Student: The target is a DUF4288 domain-containing protein from Hymenobacter, possibly just one domain of it: MQQPFVRGVTIEAIEGLTCQETAPEPSFWCIQARFAIQIENKTNGMQKYEDRLLVIRAPTEEEAKQKLLPSFEAYAEPYLNSAGLLVRWQFEVFTDSYYLDIQEVDAFLGGQGVEVFSTLNNRRLRTGMNWQPNS

The starting design is an 81-residue minibinder: GPELSFEKLRLRMNIDENNPLSREAAERMAAVFRRMLPGTDLEVEMVHNPAAAEATAGMSLEELRRFFFRGFMEELRELAR

Here is the predicted structure of the unmutated complex.
Amino acid sequence: MQQPFVRGVTIEAIEGLTCQETAPEPSFWCIQARFAIQIENKTNGMQKYEDRLLVIRAPTEEEAKQKLLPSFEAYAEPYLNSAGLLVRWQFEVFTDSYYLDIQEVDAFLGGQGVEVFSTLNNRRLRTGMNWQPNS
Amino acid sequence: GPELSFEKLRLRMNIDENNPLSREAAERMAAVFRRMLPGTDLEVEMVHNPAAAEATAGMSLEELRRFFFRGFMEELRELAR
């Protein structure tokens, strides 16, 4: 059963669709990746996990992910915690990705901020957070 | 992997015509899509869509841009199947 939904963009017509092997100009991506925090010999109970948001330049989403993978081996280098147990932060899965609307790395040095992630949430309306533009 | 390219692509941007932020976000994202597809004859039409208006009520400019970007990427992902 299909549920109705709406997208912000619909493709209405296509002409000349092809696959190209030529890479596009490099773009910036924000890649979300999940890491399991693994403690030596812990096999049950609760496990912490971490979601990292990583900005990287790459021509495509898939190339961005592939560029990040080697760094995850270094990130998972084991260390001793305060209990003397080995801990590592092991890559689990890519959970999301976003194209960034910027052309050069110097955008991060500007005074306007670069959006790399956002969420939309509901909350109870409170005093001071309402708006009555014509009152 | 391989990238899709088009000689011509026509997009409908499903906006809330009663919200100037919706049109502004759609215009900004259309510019992004043109840069992503530099060899494509890209035609963009802004069309009021009541379901989109309901779904985007109260969104900031940045949230609206994400709404349009995700829609575009999902359409492309369906073509790549």
């Amino acid at each position: 059963m299909q549920q109705p939904f709406v997208r912000g963009v619909t493709i209405e017509a296509i002409e000349g669709l092809t696959c190209q092997e030529t890479a596009p100009e490099p773009s910036f991506w924000c890649i979300q990746a999940r890491f399991a925090i693994q403690i030596e010999n812990k096999t049950n109970g609760m496990q912490k996990y971490e979601d990292r948001l990583l900005v990287i330049r790459a021509p495509t989403e898939e190339e961005a992910k592939q560029k990040l993978l080697p760094s995850f081996e270094a990130y998972a280098e084991p260390y001793l915690n305060s209990a003397g147990l080995l801990v590592r932060w092991q890559f689990e899965v890519f959970t999301d990705s976003y194209y960034l609307d910027i052309q050069e790395v110097d955008a991060f040095l500007g005074g306007q901020g670069v959006e790399v992630f956002s969420t939309l949430n509901n909350r109870r309306l409170r005093t001071g957070m309402n708006w009555q533009p014509n009152s | 992997g391989p990238e899709l390219s088009f000689e011509k692509l026509r997009l409908r941007m499903n906006i809330d015509e009663n919200n100037p932020l919706s049109r502004e976000a759609a215009e900004r994202m259309a510019a992004v899509f043109r840069r992503m597809l530099p060899g494509t004859d890209l035609e963009v039409e802004m069309v009021h869509n009541p379901a989109a208006a309901e779904a985007t009520a109260g969104m900031s400019l940045e949230e609206l841009r994400r709404f349009f970007f995700r829609g575009f990427m999902e359409e492309l992902r369906e073509l790549a199947r």

How does it sit?

Tutor: All structures and outcomes here are computed predictions, with nothing measured in a lab. The binder's first two strands form backbone hydrogen bonds along the target from G8 to Q20. Binder L9, L11, M13 and several phenylalanines cover target V9 and I11. Binder R10 and R12 form salt bridges with target E12, as do E74, E75 and E78, on the binder's third helix, with target R7. This design is the parent sequence until a trial improves on it.

Student: What does R12→W + E74→A do?

Tutor: Predicted affinity decreases. The replacements remove salt bridges to target E12 and R7, and the variant cannot be placed reliably. Either loss could be responsible.

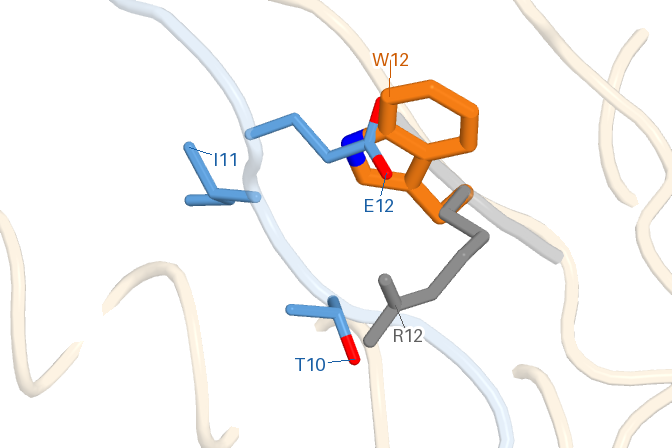
R12→W overlaid on the parent's pose near target T10, I11 and E12, with the old side chain gray, the new one orange and target residues blue. Throughout, dashed lines are the polar contacts of just the one model drawn; a bond that most other predictions lack is treated as absent in the text.

Student: And E62→K + E75→S?

Tutor: This is expected to be a weaker binder, and its position is uncertain. Binder E62 has no steady contact, whereas E75 bonds to target R7 and the backbone of target I11. Short, neutral serine probably cannot fill that role.

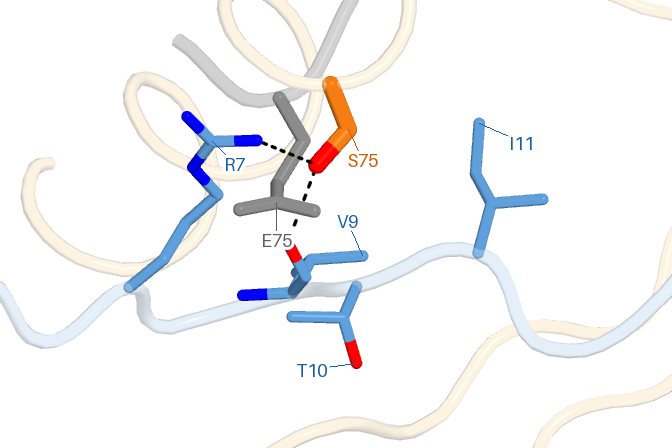
E75→S beside target R7, V9, T10 and I11.

Student: What about E7→N + L9→R, in the second strand?

Tutor: Predicted affinity is lower, with no dependable bound arrangement. Binder E7 pairs with target E15 through its backbone, which asparagine could also do. The likelier cost is putting a charge where binder L9 meets hydrophobic target I11.

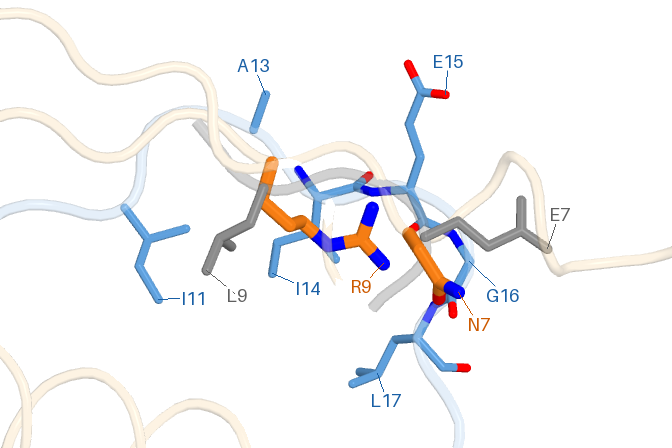
E7→N + L9→R overlaid on the parent's pose near target I11, E15 and G16.

Student: How does L11→M + R65→P fare?

Tutor: Predicted affinity decreases, and the new contacts are unresolved. Binder L11 rests against target V9 and I11, so methionine may fit differently. Binder R65 has no steady partner, but proline there could disrupt the third helix.

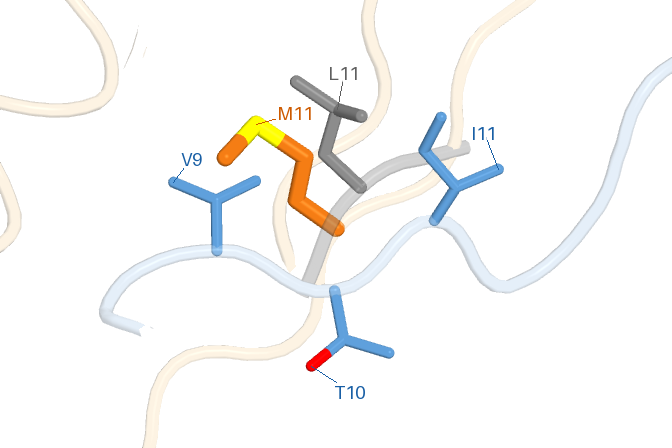
L11→M overlaid on the parent's pose near target V9, T10 and I11.

Student: What happens with P2→I + E3→R, in the first strand?

Tutor: Predicted affinity increases, and both replacements enter the parent sequence. Binder position 2 moves its contact from target C19 to E21. Binder R3 keeps the backbone bond to target Q20 and adds contact with T22, although binder S5 and M36 each lose an interaction. Isoleucine may suit a strand better than proline, but the two effects cannot be separated.

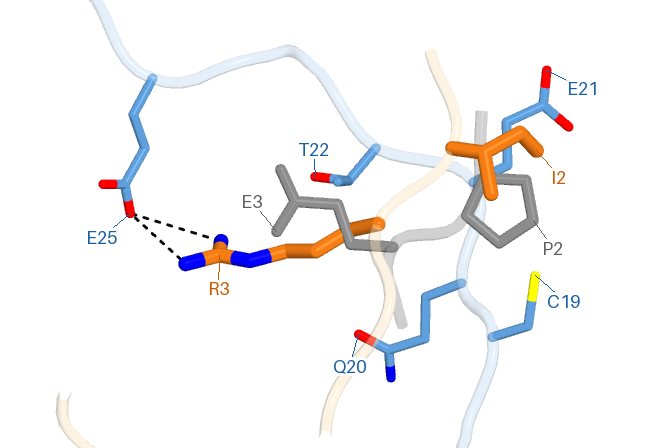
P2→I + E3→R near target C19 through T22, with the old binder overlaid on the new pose.

Student: And E7→P + E62→L?

Tutor: Predicted affinity decreases sharply, and no reliable complex emerges. Leucine removes a negative charge near target E115, which seems harmless. Proline, however, lacks an amide hydrogen and constrains the backbone, so it plausibly spoils strand pairing with target E15.

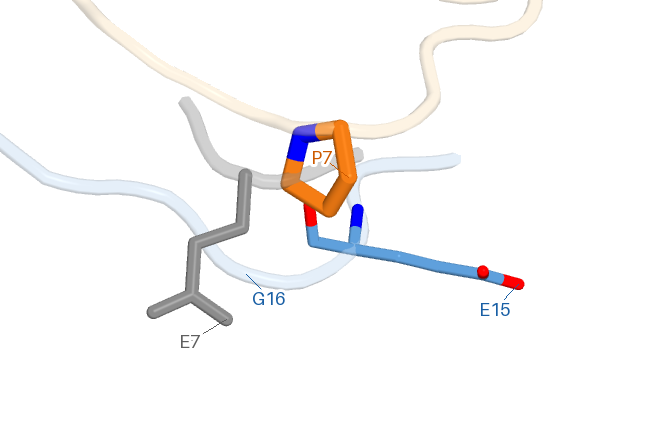
E7→P beside target E15 and G16.

Student: What comes of F33→I + E62→F?

Tutor: Predicted affinity is about the same, so the parent sequence stays. Binder F62 trades the like charge near target E115 for contact with target F117, while position 33, in the binder's first helix, loses touch with target V9. A gain and a loss may cancel.

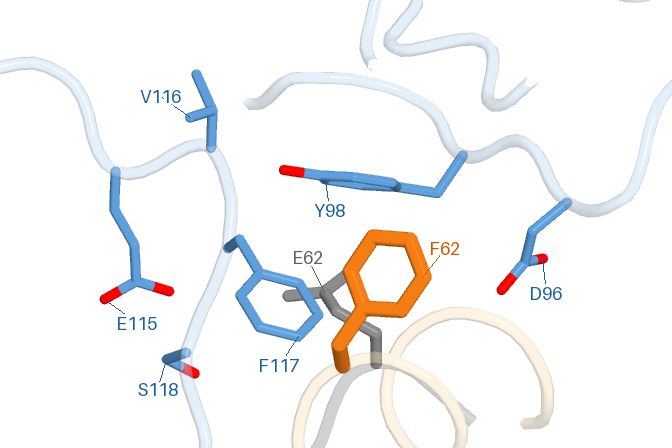
E62→F near target Y98, E115 and F117.

Student: How about E7→S + K8→R?

Tutor: There is no clear change in predicted affinity, and neither is kept. Both positions retain their backbone bonds to target E15. Serine adds a hydrogen bond to that residue and arginine a salt bridge, but these apparently bring little, perhaps because water competes for them.

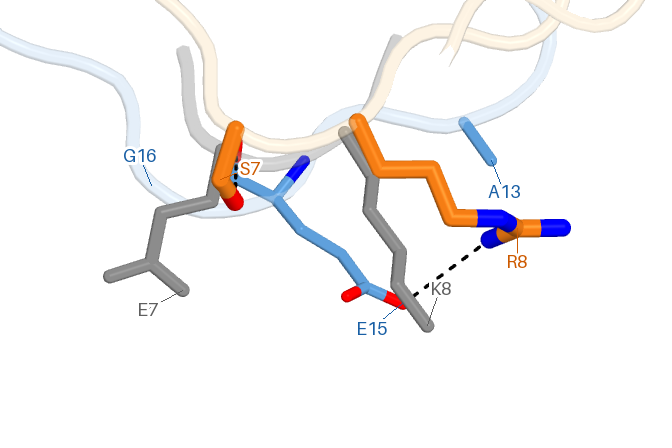
E7→S + K8→R beside target A13, E15 and G16.

Student: What does L9→V + R12→V give?

Tutor: Lower predicted affinity, with no trustworthy placement. Valine suits strands, but it may be too short to cover target I11 as binder L9 does, and it cannot replace binder R12's salt bridge to target E12.

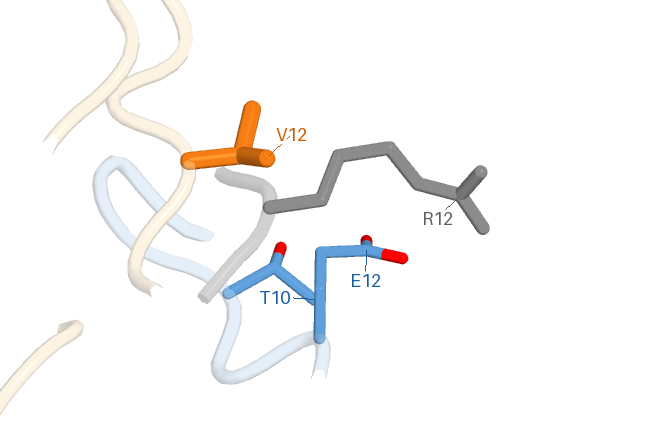
R12→V beside target T10 and E12.

Student: And E54→F + R66→Y?

Tutor: That is expected to be a much weaker binder. Binder E54, in the second helix, has no steady contact, and binder R66 leans on target Y98. The variant's placement is uncertain, and the contacts do not explain so large a drop.

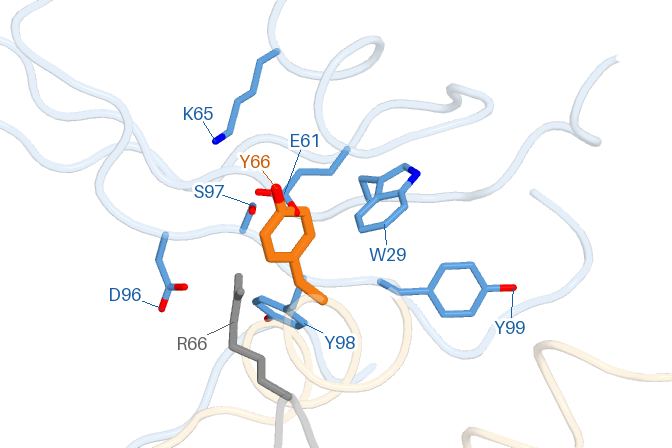
R66→Y overlaid on the parent's pose near target D96, Y98 and Y99.

Student: What about E62→W + R65→M?

Tutor: Predicted affinity increases greatly, and both join the parent sequence. Beforehand, binder E62 sits near the like charge of target E115, and binder R65 only grazes target D101. Now the binder shifts: tryptophan lies against target Q32, D51, R52, L53, F117 and T119, and methionine also meets F117. The binder's first strand gains hydrogen bonds to target T22 and E104, while binder R35 loses its salt bridge to target D101. Burying this face under large nonpolar side chains probably helps, though neither replacement is tested alone.

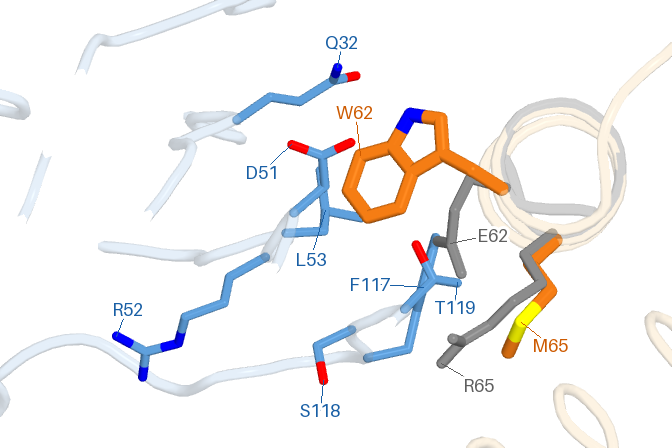
E62→W + R65→M near target Q32, L53, F117 and T119, with the old binder overlaid on the new pose.

Student: How does L11→F + R66→K compare?

Tutor: Predicted affinity is essentially unchanged, so the parent sequence stands. Phenylalanine covers target V9 and I11 as leucine does, although binder F33, F68 and L79 lose contacts there. Lysine keeps the hydrogen bond to target Q32 and exchanges a salt bridge with target D96 for packing against Q32 and F117.

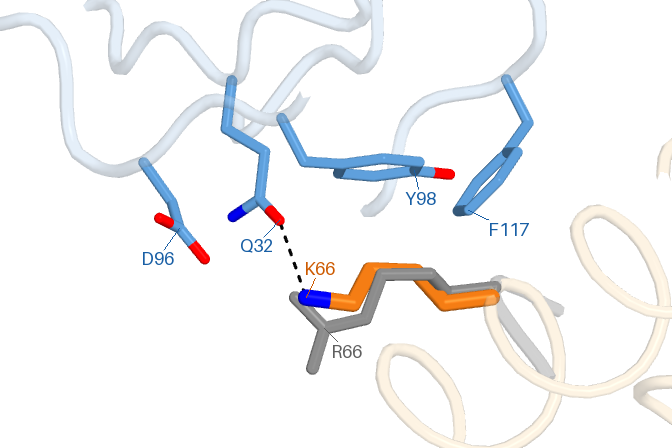
R66→K among target Q32, D96, Y98 and F117.

Student: And L9→N + E74→A?

Tutor: Predicted affinity is far lower, and the binder has no well-defined position. Polar asparagine replaces the leucine against target I11, and alanine gives up a salt bridge to target R7. Both positions appear in earlier losses, always with another replacement, so either may matter.

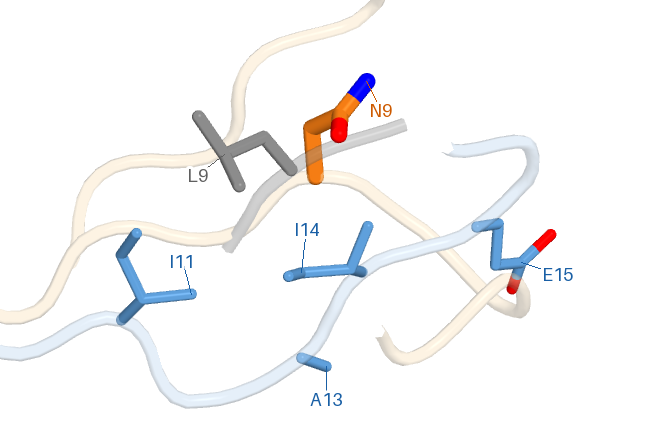
L9→N overlaid on the parent's pose near target I11, A13 and I14.

Student: What follows from K8→L + R66→F?

Tutor: The variant is expected to be a stronger binder and becomes the parent sequence. Leucine preserves the backbone bond and packing with target E15. Phenylalanine gives up polar bonds to target Q32 and D96 to lie against target L53 and Y98, plausibly extending the hydrophobic patch beside binder W62. Contacts also appear with target I102, V105 and D106, while binder R10 loses its salt bridge to target E12. The similar tyrosine accompanies a large loss earlier, so any benefit of a ring here may depend on the shifted pose or the accompanying replacement.

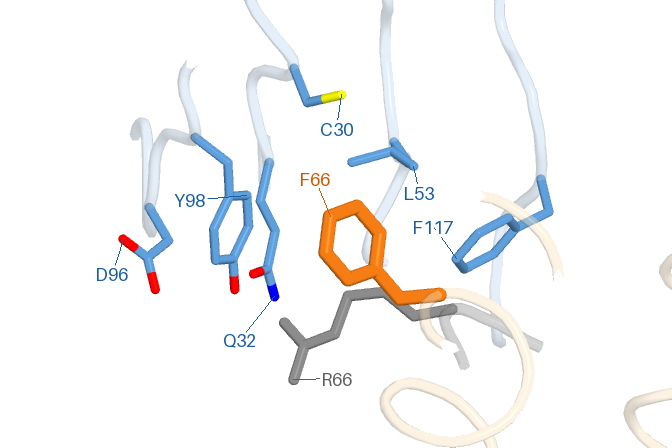
R66→F among target Q32, L53, D96 and Y98.

Student: What about R10→H + F69→L?

Tutor: Predicted affinity decreases steeply. Histidine keeps the backbone bonds to target E12 and A13. Binder F69, in the third helix, touches target L53, V55, L100, F108 and V116, whereas leucine reaches only L100. Underfilling that hydrophobic pocket is the likelier cause.

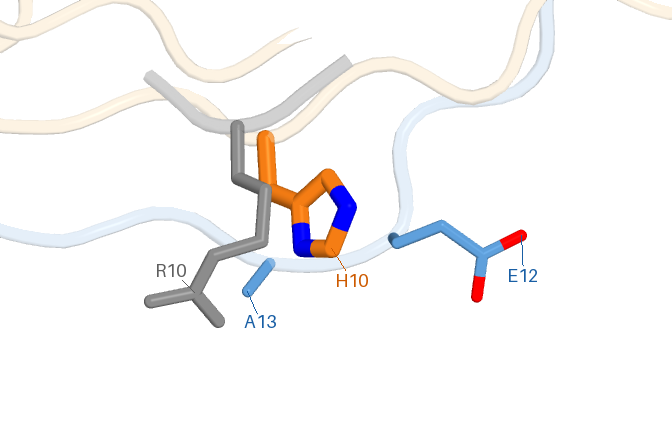
R10→H beside target E12 and A13.

Student: And M29→Y + R70→S?

Tutor: Predicted affinity is much lower. Tyrosine, in the first helix, keeps contact with target F117 and adds V116, while binder position 70 has no steady contact either way. Binder N14, R35 and R77 lose interactions with target G8, V116 and I102, respectively. The larger ring may unsettle the fit, but the contacts give no clear cause.

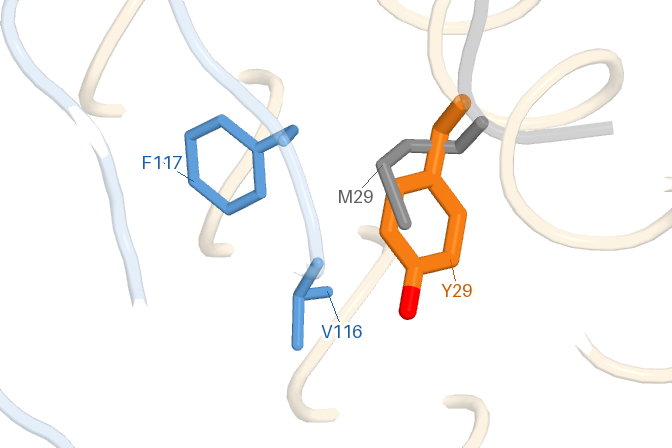
M29→Y beside target V116 and F117.

Student: Which design is best overall?

Tutor: The one carrying P2→I + E3→R + K8→L + E62→W + R65→M + R66→F, with a confidently modelled interface and far higher predicted affinity than the start: GIRLSFELLRLRMNIDENNPLSREAAERMAAVFRRMLPGTDLEVEMVHNPAAAEATAGMSLWELMFFFFRGFMEELRELAR

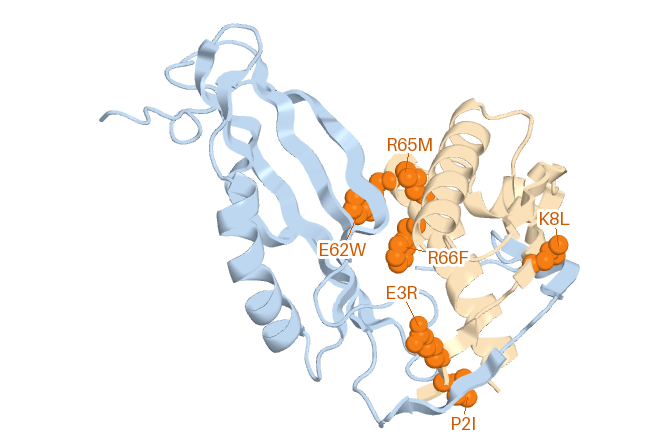
The final complex, with the target pale blue, the binder pale orange and side chains that differ from the start as orange spheres.

Student: So what does this target want from a binder?

Tutor: The predictions favor strands paired along target G8 to T22, with sizeable hydrophobic side chains at binder positions 9 and 11 over target V9 and I11. They favor keeping complementary charges, with binder R12 facing target E12 and the third helix's glutamates around target R7. They also favor large nonpolar side chains on that helix: binder W62, M65, F66 and F69 against the target surface around L53, Y98, F108 and F117.

Because the replacements come in pairs, advice on any single position is an inference. Still, the predictions argue against proline within the second strand or third helix, polar or shorter residues at binder position 9, and a smaller side chain at binder position 69.